# Fitting a nanobody to a DUF7296 protein

The surface this nanobody comes to cover combines strands, neighbouring loops and short helical stretches. It belongs to a DUF7296 domain-containing protein from Pseudonocardiaceae. Every structure and outcome here comes from a model's prediction, and none from an experiment.

Target sequence: MKFYEFRQTNTGGRFVFDRARGITKHVVIEATSAEEANRRASEIGLNFDDADTCCGERWQLAEDFDGCGGYDVPTVEDGSTPAEELVPEVGYLELEGPHVYVHHANGVIAGYADPGPTA

Starting nanobody: QVQLVESGGGLVQAGGSLRLSCAASGFTYPVWRMEWYRQAPGKEREGLEYIDNEGHGTRYADSVKGRFTISRDNAKNTVYLQMNSLKPEDTAVYYCNVEVRISSTFVLLYWGQGTQVTVSA

The predicted pose of the binder on its target:
Amino acid sequence: MKFYEFRQTNTGGRFVFDRARGITKHVVIEATSAEEANRRASEIGLNFDDADTCCGERWQLAEDFDGCGGYDVPTVEDGSTPAEELVPEVGYLELEGPHVYVHHANGVIAGYADPGPTA
Amino acid sequence: QVQLVESGGGLVQAGGSLRLSCAASGFTYPVWRMEWYRQAPGKEREGLEYIDNEGHGTRYADSVKGRFTISRDNAKNTVYLQMNSLKPEDTAVYYCNVEVRISSTFVLLYWGQGTQVTVSA
């Protein structure tokens, strides 16, 4: 099992958030392959055909390079940052909830959020 | 063992009422937010209402405004959905969702398995 990051671009000047489905700026999916991760991402609600004339597609498909892909632990920013350590950039929705959702194979969704103003 | 148990669903005639319950157990951390969702056949899951651990933060879908009321019993870790003036359009599987705050930066989402509500004409 590996963890595959799906990073949302600000297509059309907006991010799409759906707490019930576990969709935010960074969506991480635990899967056996990039192909499975992509299928699950589509089932969750990530639209890979959503594109903007200026900015490209909102979501990009995950890939396995040379039979290797994903990471052994939940990471974001192309594996450079553990999901729990992400310090999210300030945005117009920074206080609405987690900035990373990790969709585990067992169905649990873990959300990682900025501590907010009172932390 | 973490458990979410929905109950109170069933078959009811239009204009009738039902009270759904969702009992949360096995959590070692404070339950921050409890919520109700529903999913009708062939439709996407719809958020209905939520309630925080202080009894605040009620939010509802326009289609159920004034008919459905959320409440919470913190001693029992149970959330209720009182559904009045039911319509056939309310036929759906109703899901409980719980957000548990592990820390200021970490939450877990748990979904119940759902309870069927069927409203006949």

Residues are numbered sequentially along each chain, without an antibody numbering scheme. Each candidate is made from the working design, the best one so far, and compared with it. All substitutions are in the binder.

## Candidate 1

The starting nanobody has no reliably modelled placement, so its contacts are unknown. What follows from three CDR3 substitutions, S to N at position 104, L to I at position 108 and L to Y at position 109?

Result: Predicted affinity falls, and the starting design stays. The placement remains uncertain, leaving no contacts to explain the drop.

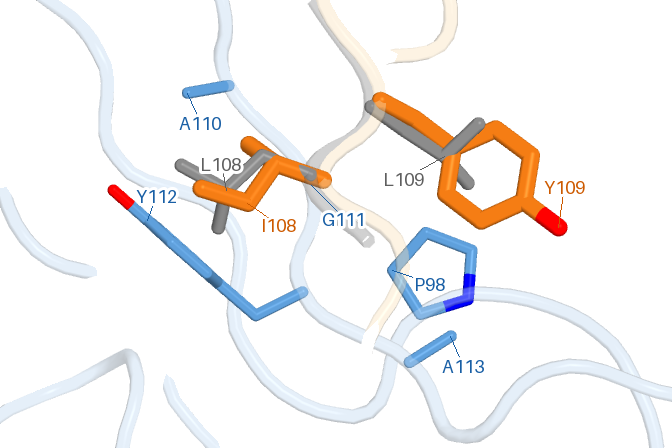
Substitutions at binder positions 108 and 109 near target A110, G111 and Y112, with the old binder overlaid on the new pose, old side chains gray, new ones orange and target residues blue. Here and below, any dashes link polar atoms that lie close in one sampled model; some don't hold up in repeat predictions, and the text doesn't count them.

## Candidate 2

Again without known contacts, how does CDR3 respond to T to H at position 105, V to L at position 107 and L to Q at position 108?

Result: Here too predicted affinity falls, and the substitutions are dropped. The binder still has no dependable position, and no single change can be blamed.

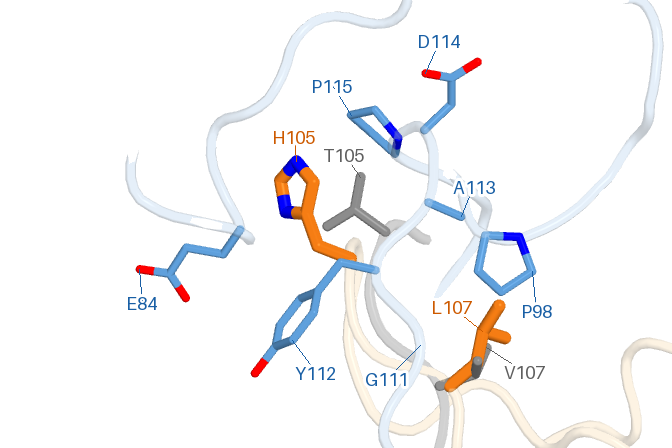
Substitutions at binder positions 105 and 107, with target E84, P98 and G111 to P115.

## Candidate 3

Binder Y110 sits at the end of CDR3, its contacts also unknown. What does Y to I at position 110 do?

Result: Predicted affinity rises sharply, and this becomes the working design. The binder now has a defined placement, yet its I110 makes no consistent contact with the target. The benefit may be indirect, with a smaller, branched side chain helping CDR3 adopt a suitable shape.

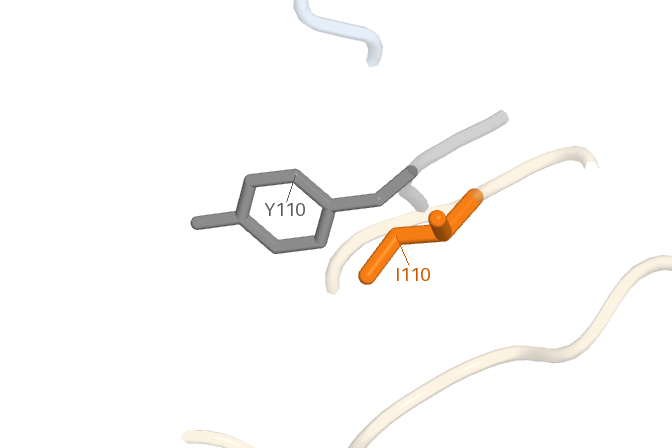
Y to I at binder position 110, with no target residue near enough to draw.

## Candidate 4

In CDR3, N97 only grazes target A20, while F106 rests against target A110 and Y112. What comes of N to M at position 97 with F to M at position 106?

Result: Predicted affinity rises, and both methionines are carried forward. Binder M97 lies against target R19, and M106 keeps the contacts of the phenylalanine. Binder E35 also gains a salt bridge to target R19, and binder L109 meets target Y101. Closer engagement of the arginine plausibly helps, though neither substitution can be credited alone.

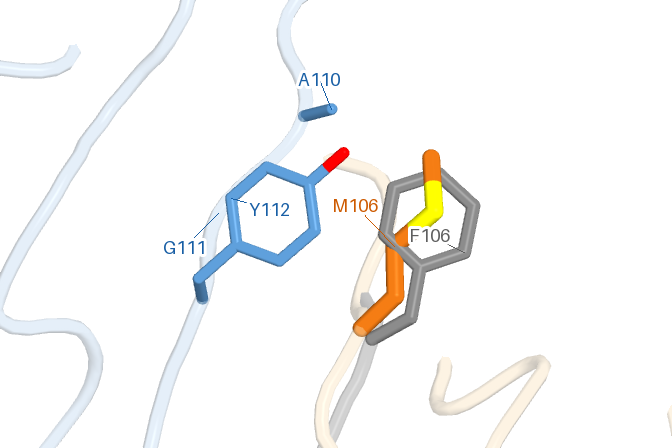
F to M at binder position 106, beside target A110, G111 and Y112.

## Candidate 5

Binder S104 brushes the target loop from D114 to G116, and binder M106 contacts target A110 and Y112. What is the effect of S to N at position 104 with M to R at position 106?

Result: The pair is set aside because predicted affinity falls. Binder N104 touches target P115 and makes a backbone hydrogen bond with G116, but binder R106 keeps only target Y112. The lost nonpolar contact may outweigh the gains in this setting.

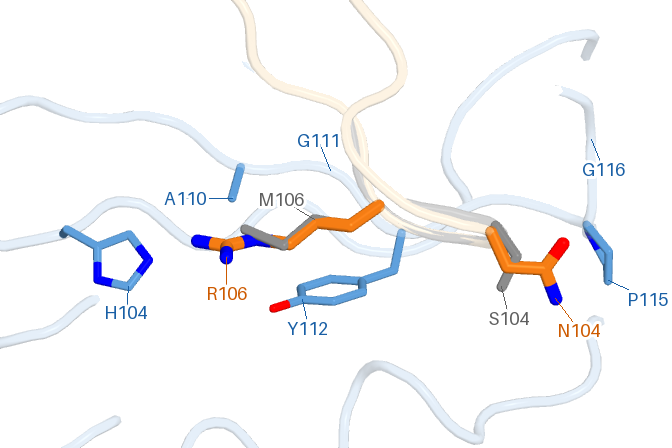
Substitutions at binder positions 104 and 106, with target Y112, P115 and G116.

## Candidate 6

Framework residue E49 has no lasting target contact. What if E to A at position 49 joins S to N at position 104, by the target loop, and M to R at position 106, over target A110 and Y112?

Result: Predicted affinity falls steeply, so the working design stands. Binder A49 makes no steady contact, N104 merely skims the loop, and R106 again loses target A110. Binder R33 gains a hydrogen bond to the backbone of target E96. The size of the drop suggests that E49 may support the binder's own structure, which the contacts cannot confirm.

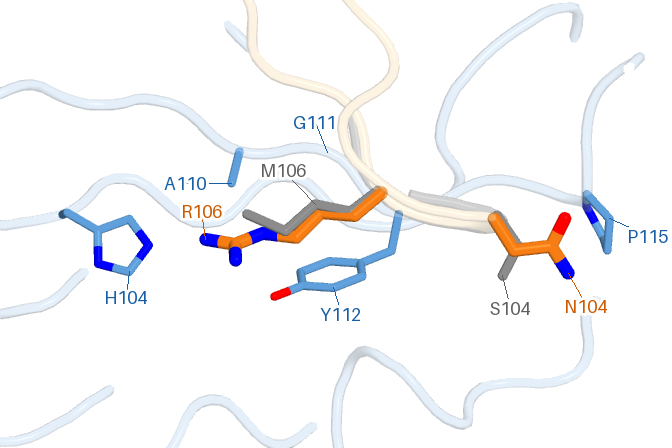
Substitutions at binder positions 104 and 106, near target A110, Y112 and P115.

## Candidate 7

Binder V107 lies against target G111, and their backbones share a hydrogen bond. How does V to F at position 107 fare?

Result: Predicted affinity falls, and valine stays. Binder F107 preserves both interactions and also reaches target P98, so the contacts do not explain the loss. A rigid ring may simply be an awkward fit here.

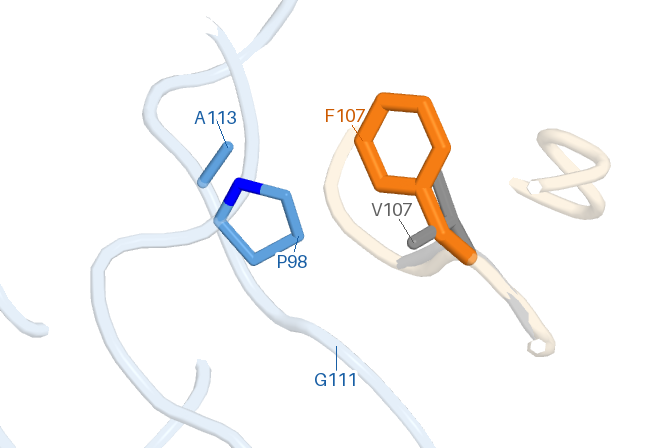
V to F at binder position 107, with target P98, G111 and A113.

## Candidate 8

Binder S104 lightly touches the target loop, and V107 sits on target G111. What happens with S to N at position 104 and V to L at position 107?

Result: Predicted affinity holds about level, and the working design is retained. Binder N104 gains contact with target P115 and a backbone hydrogen bond to G116. Binder L107 keeps its backbone bond to target G111 but no longer packs there, so gains and losses may cancel.

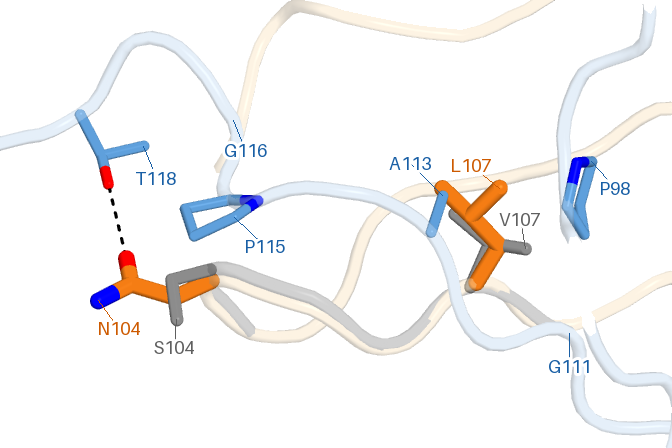
Substitutions at binder positions 104 and 107, with target P98, G111, P115 and G116.

## Candidate 9

Y50 in CDR2 only just reaches target E96, and S104 in CDR3 skirts the target loop. What do Y to R at position 50 and S to H at position 104 bring?

Result: They bring a fall in predicted affinity, and neither is kept. Binder H104 is as marginal as the serine, while binder R50 comes close to target R19. Repulsion between these positive charges is a likely contributor.

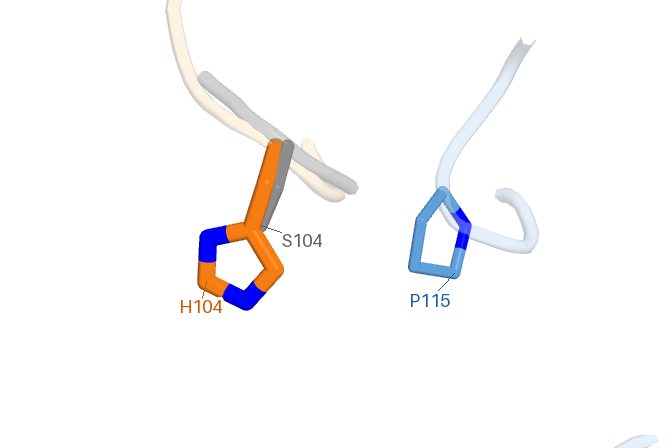
S to H at binder position 104, beside target P115.

## Candidate 10

Binder I110 has no persistent contact with the target. What does I to Y at position 110, restoring the original residue, do?

Result: Predicted affinity falls a long way, and isoleucine remains. The tyrosine makes no steady contact either, but binder E99 loses its hydrogen bond to target Y101. Together with candidate 3, this suggests that position 110 influences how the rest of CDR3 sits.

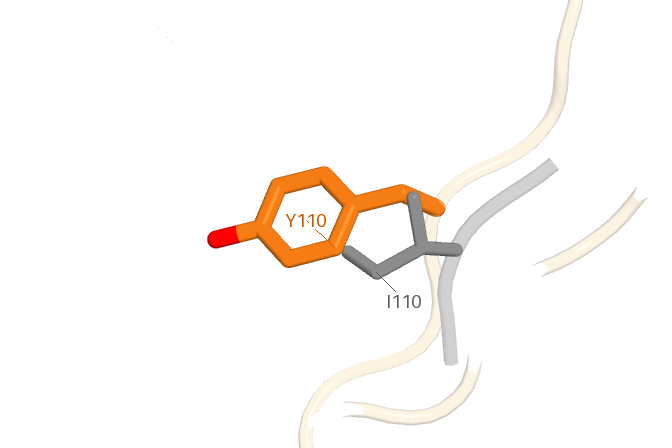
I to Y at binder position 110, with no target residue within drawing range.

## Candidate 11

Binder S104 grazes the target loop, T105 touches target P115 and bonds backbone to backbone with A113, and binder L108 covers target A110. What follows from S to G at position 104, T to D at position 105 and L to F at position 108?

Result: A large fall in predicted affinity rules the set out, and the binder's placement becomes uncertain. Glycine could loosen CDR3, aspartate could be repelled by target E84 or D114, and phenylalanine could crowd the strand, but these possibilities cannot be separated.

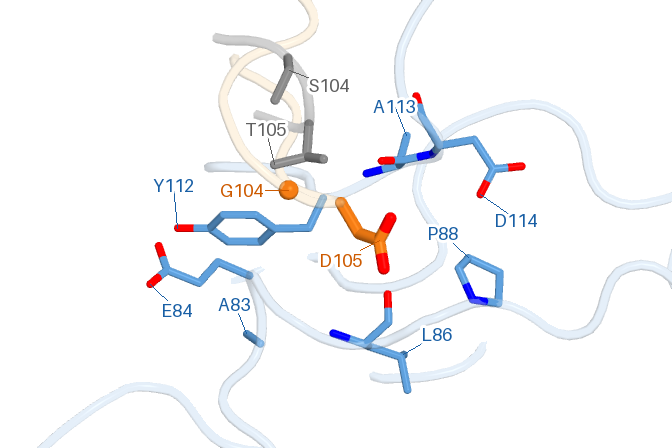
Substitutions at binder positions 104 and 105, overlaid on the working design's pose near target E84, P88, A113 and D114.

## Candidate 12

Binder M106 lies across target A110 and Y112. What does M to R at position 106 do alone?

Result: Predicted affinity falls, so methionine stays. Binder R106 retains target Y112 but loses A110, and binder Y29 picks up target T118. In this setting the arginine's charged tip seems to find no partner to repay the lost packing.

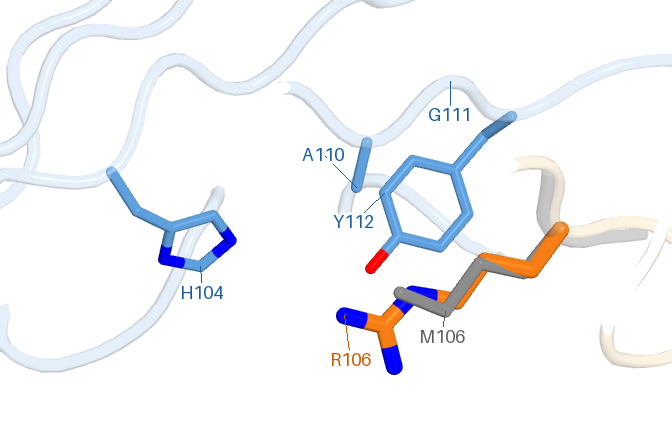
M to R at binder position 106, with target H104, A110, G111 and Y112.

## Candidate 13

In CDR2, Y50 grazes target E96 and E54 has no regular contact, while L108 in CDR3 rests on target A110. How do Y to V at position 50, E to L at position 54 and L to M at position 108 perform?

Result: With these three, predicted affinity falls, and all are discarded. Neither new CDR2 residue engages the target, and binder M108 trades target A110 for V108. That trade may cost something, as may the CDR2 changes.

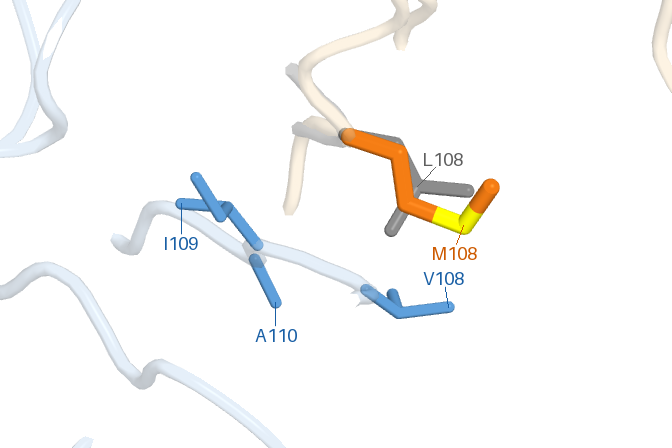
L to M at binder position 108, beside target V108, I109 and A110.

## Candidate 14

Binder E99 in CDR3 touches target R19 and P98, forms a salt bridge with R19 and hydrogen bonds to target Y101. What is the effect of E to Q at position 99?

Result: Predicted affinity falls, and glutamate is kept. The binder shifts, its Q99 has no steady contact, and its R33, E35 and M97 all lose their interactions with target R19. Glutamine is similar in size but neutral, so the negative charge probably anchors this region.

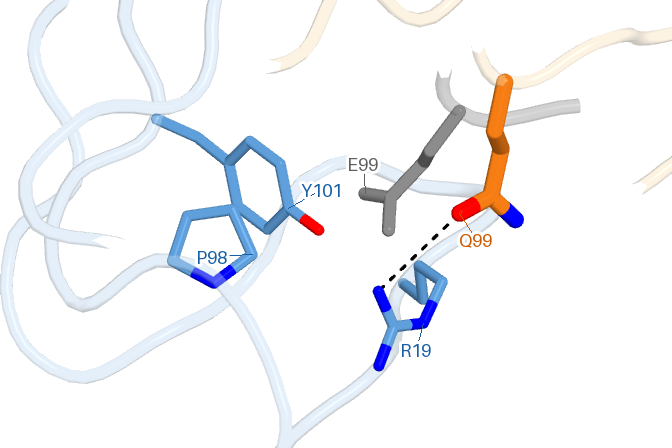
E to Q at binder position 99, with target R19, P98 and Y101.

## Candidate 15

Binder I102 makes no stable contact, M106 covers target A110 and Y112, and V107 sits on target G111. What comes of I to P at position 102, M to R at position 106 and V to L at position 107?

Result: Predicted affinity rises, making this the working design. Binder R106 now lies against target Y112 and E84, hydrogen bonding to the E84 backbone. Binder L107 keeps the G111 interactions and adds target P98. Binder R101 gains a salt bridge and T105 a backbone bond, both to target D114, while binder L108 reaches target V108. Binder R33 and M97 stop packing against target R19, and binder E99 loses its bond to target Y101.

Binder P102 has no steady contact, but may stiffen CDR3 so that the arginine, unhelpful alone, finds a partner. Proline is not tested separately, so the credit belongs to the combination.

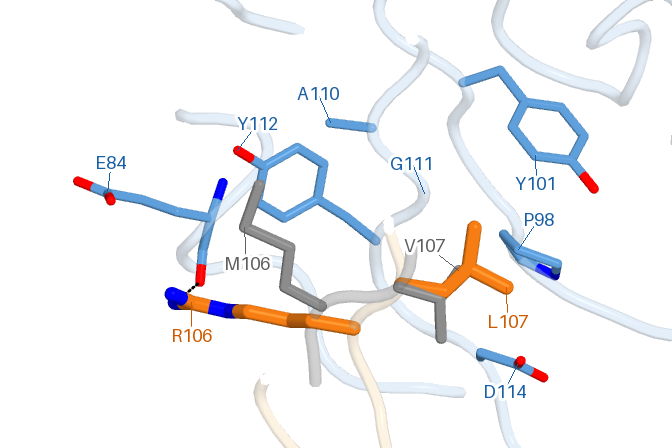
Substitutions at binder positions 106 and 107, with target E84, P98, G111, Y112 and D114.

## Candidate 16

Binder L107 nestles against target P98 and G111, with a backbone hydrogen bond to G111. What does L to E at position 107 do?

Result: Predicted affinity falls heavily, and leucine stays. Binder E107 keeps those contacts, bridges to target R19, and both touches and hydrogen bonds to target Y101. However, it sits near the negative target D114, binder E35 loses its bridge to R19, and binder L108 loses target V108. Repulsion and the cost of partly burying a charge probably outweigh the new bonds.

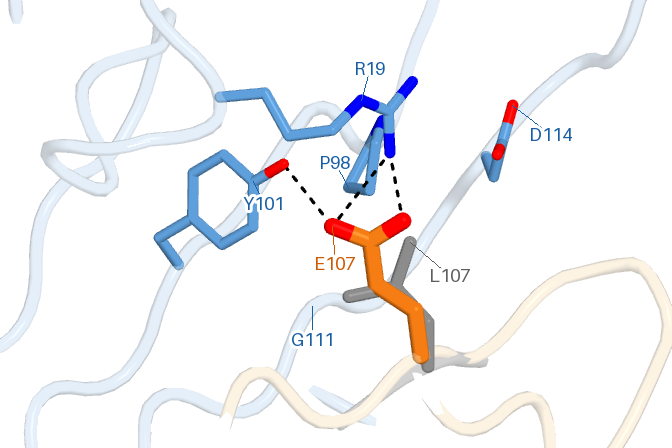
L to E at binder position 107, with target R19, P98, Y101, G111 and D114.

## The resulting design

Candidate 15 is the best overall, with a confidently modelled interface and far higher predicted affinity than the start. It carries M97, P102, R106, L107 and I110.

Final nanobody: QVQLVESGGGLVQAGGSLRLSCAASGFTYPVWRMEWYRQAPGKEREGLEYIDNEGHGTRYADSVKGRFTISRDNAKNTVYLQMNSLKPEDTAVYYCMVEVRPSSTRLLLIWGQGTQVTVSA

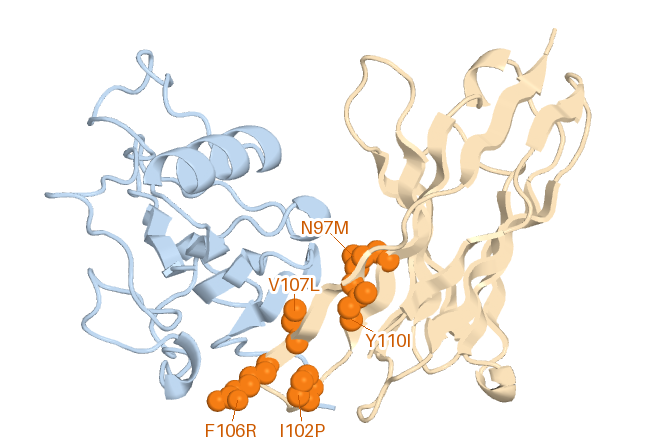
The whole final complex, with the target pale blue, the binder pale orange and side chains that differ from the start as orange spheres.

## What this target wants

The predictions favor a CDR3 that runs along the target strand and the loop beyond it, with backbone hydrogen bonds from binder T105, L107 and L109 to target A113 and D114, G111 and I109 respectively. Aliphatic side chains suit binder positions 107 to 110, which cover target P98 and V108 to G111. Isoleucine is strongly preferred to tyrosine at position 110, where it ends up touching target V108.

Charge pairs flank this stretch. Acidic binder residues at 35 and 99 meet target R19, binder E44 meets target R21, and binder R101 meets target D114. Binder Y37 and W111 add aromatic packing on target A20, and binder W32 on target A119. Arginine at binder position 106 is favored only in the company of P102 and L107.

The predictions argue against neutralizing binder E99, placing phenylalanine or glutamate at position 107, or restoring tyrosine at 110, and more tentatively against adding positive charge near target R19. Extra contacts alone do not ensure higher predicted affinity.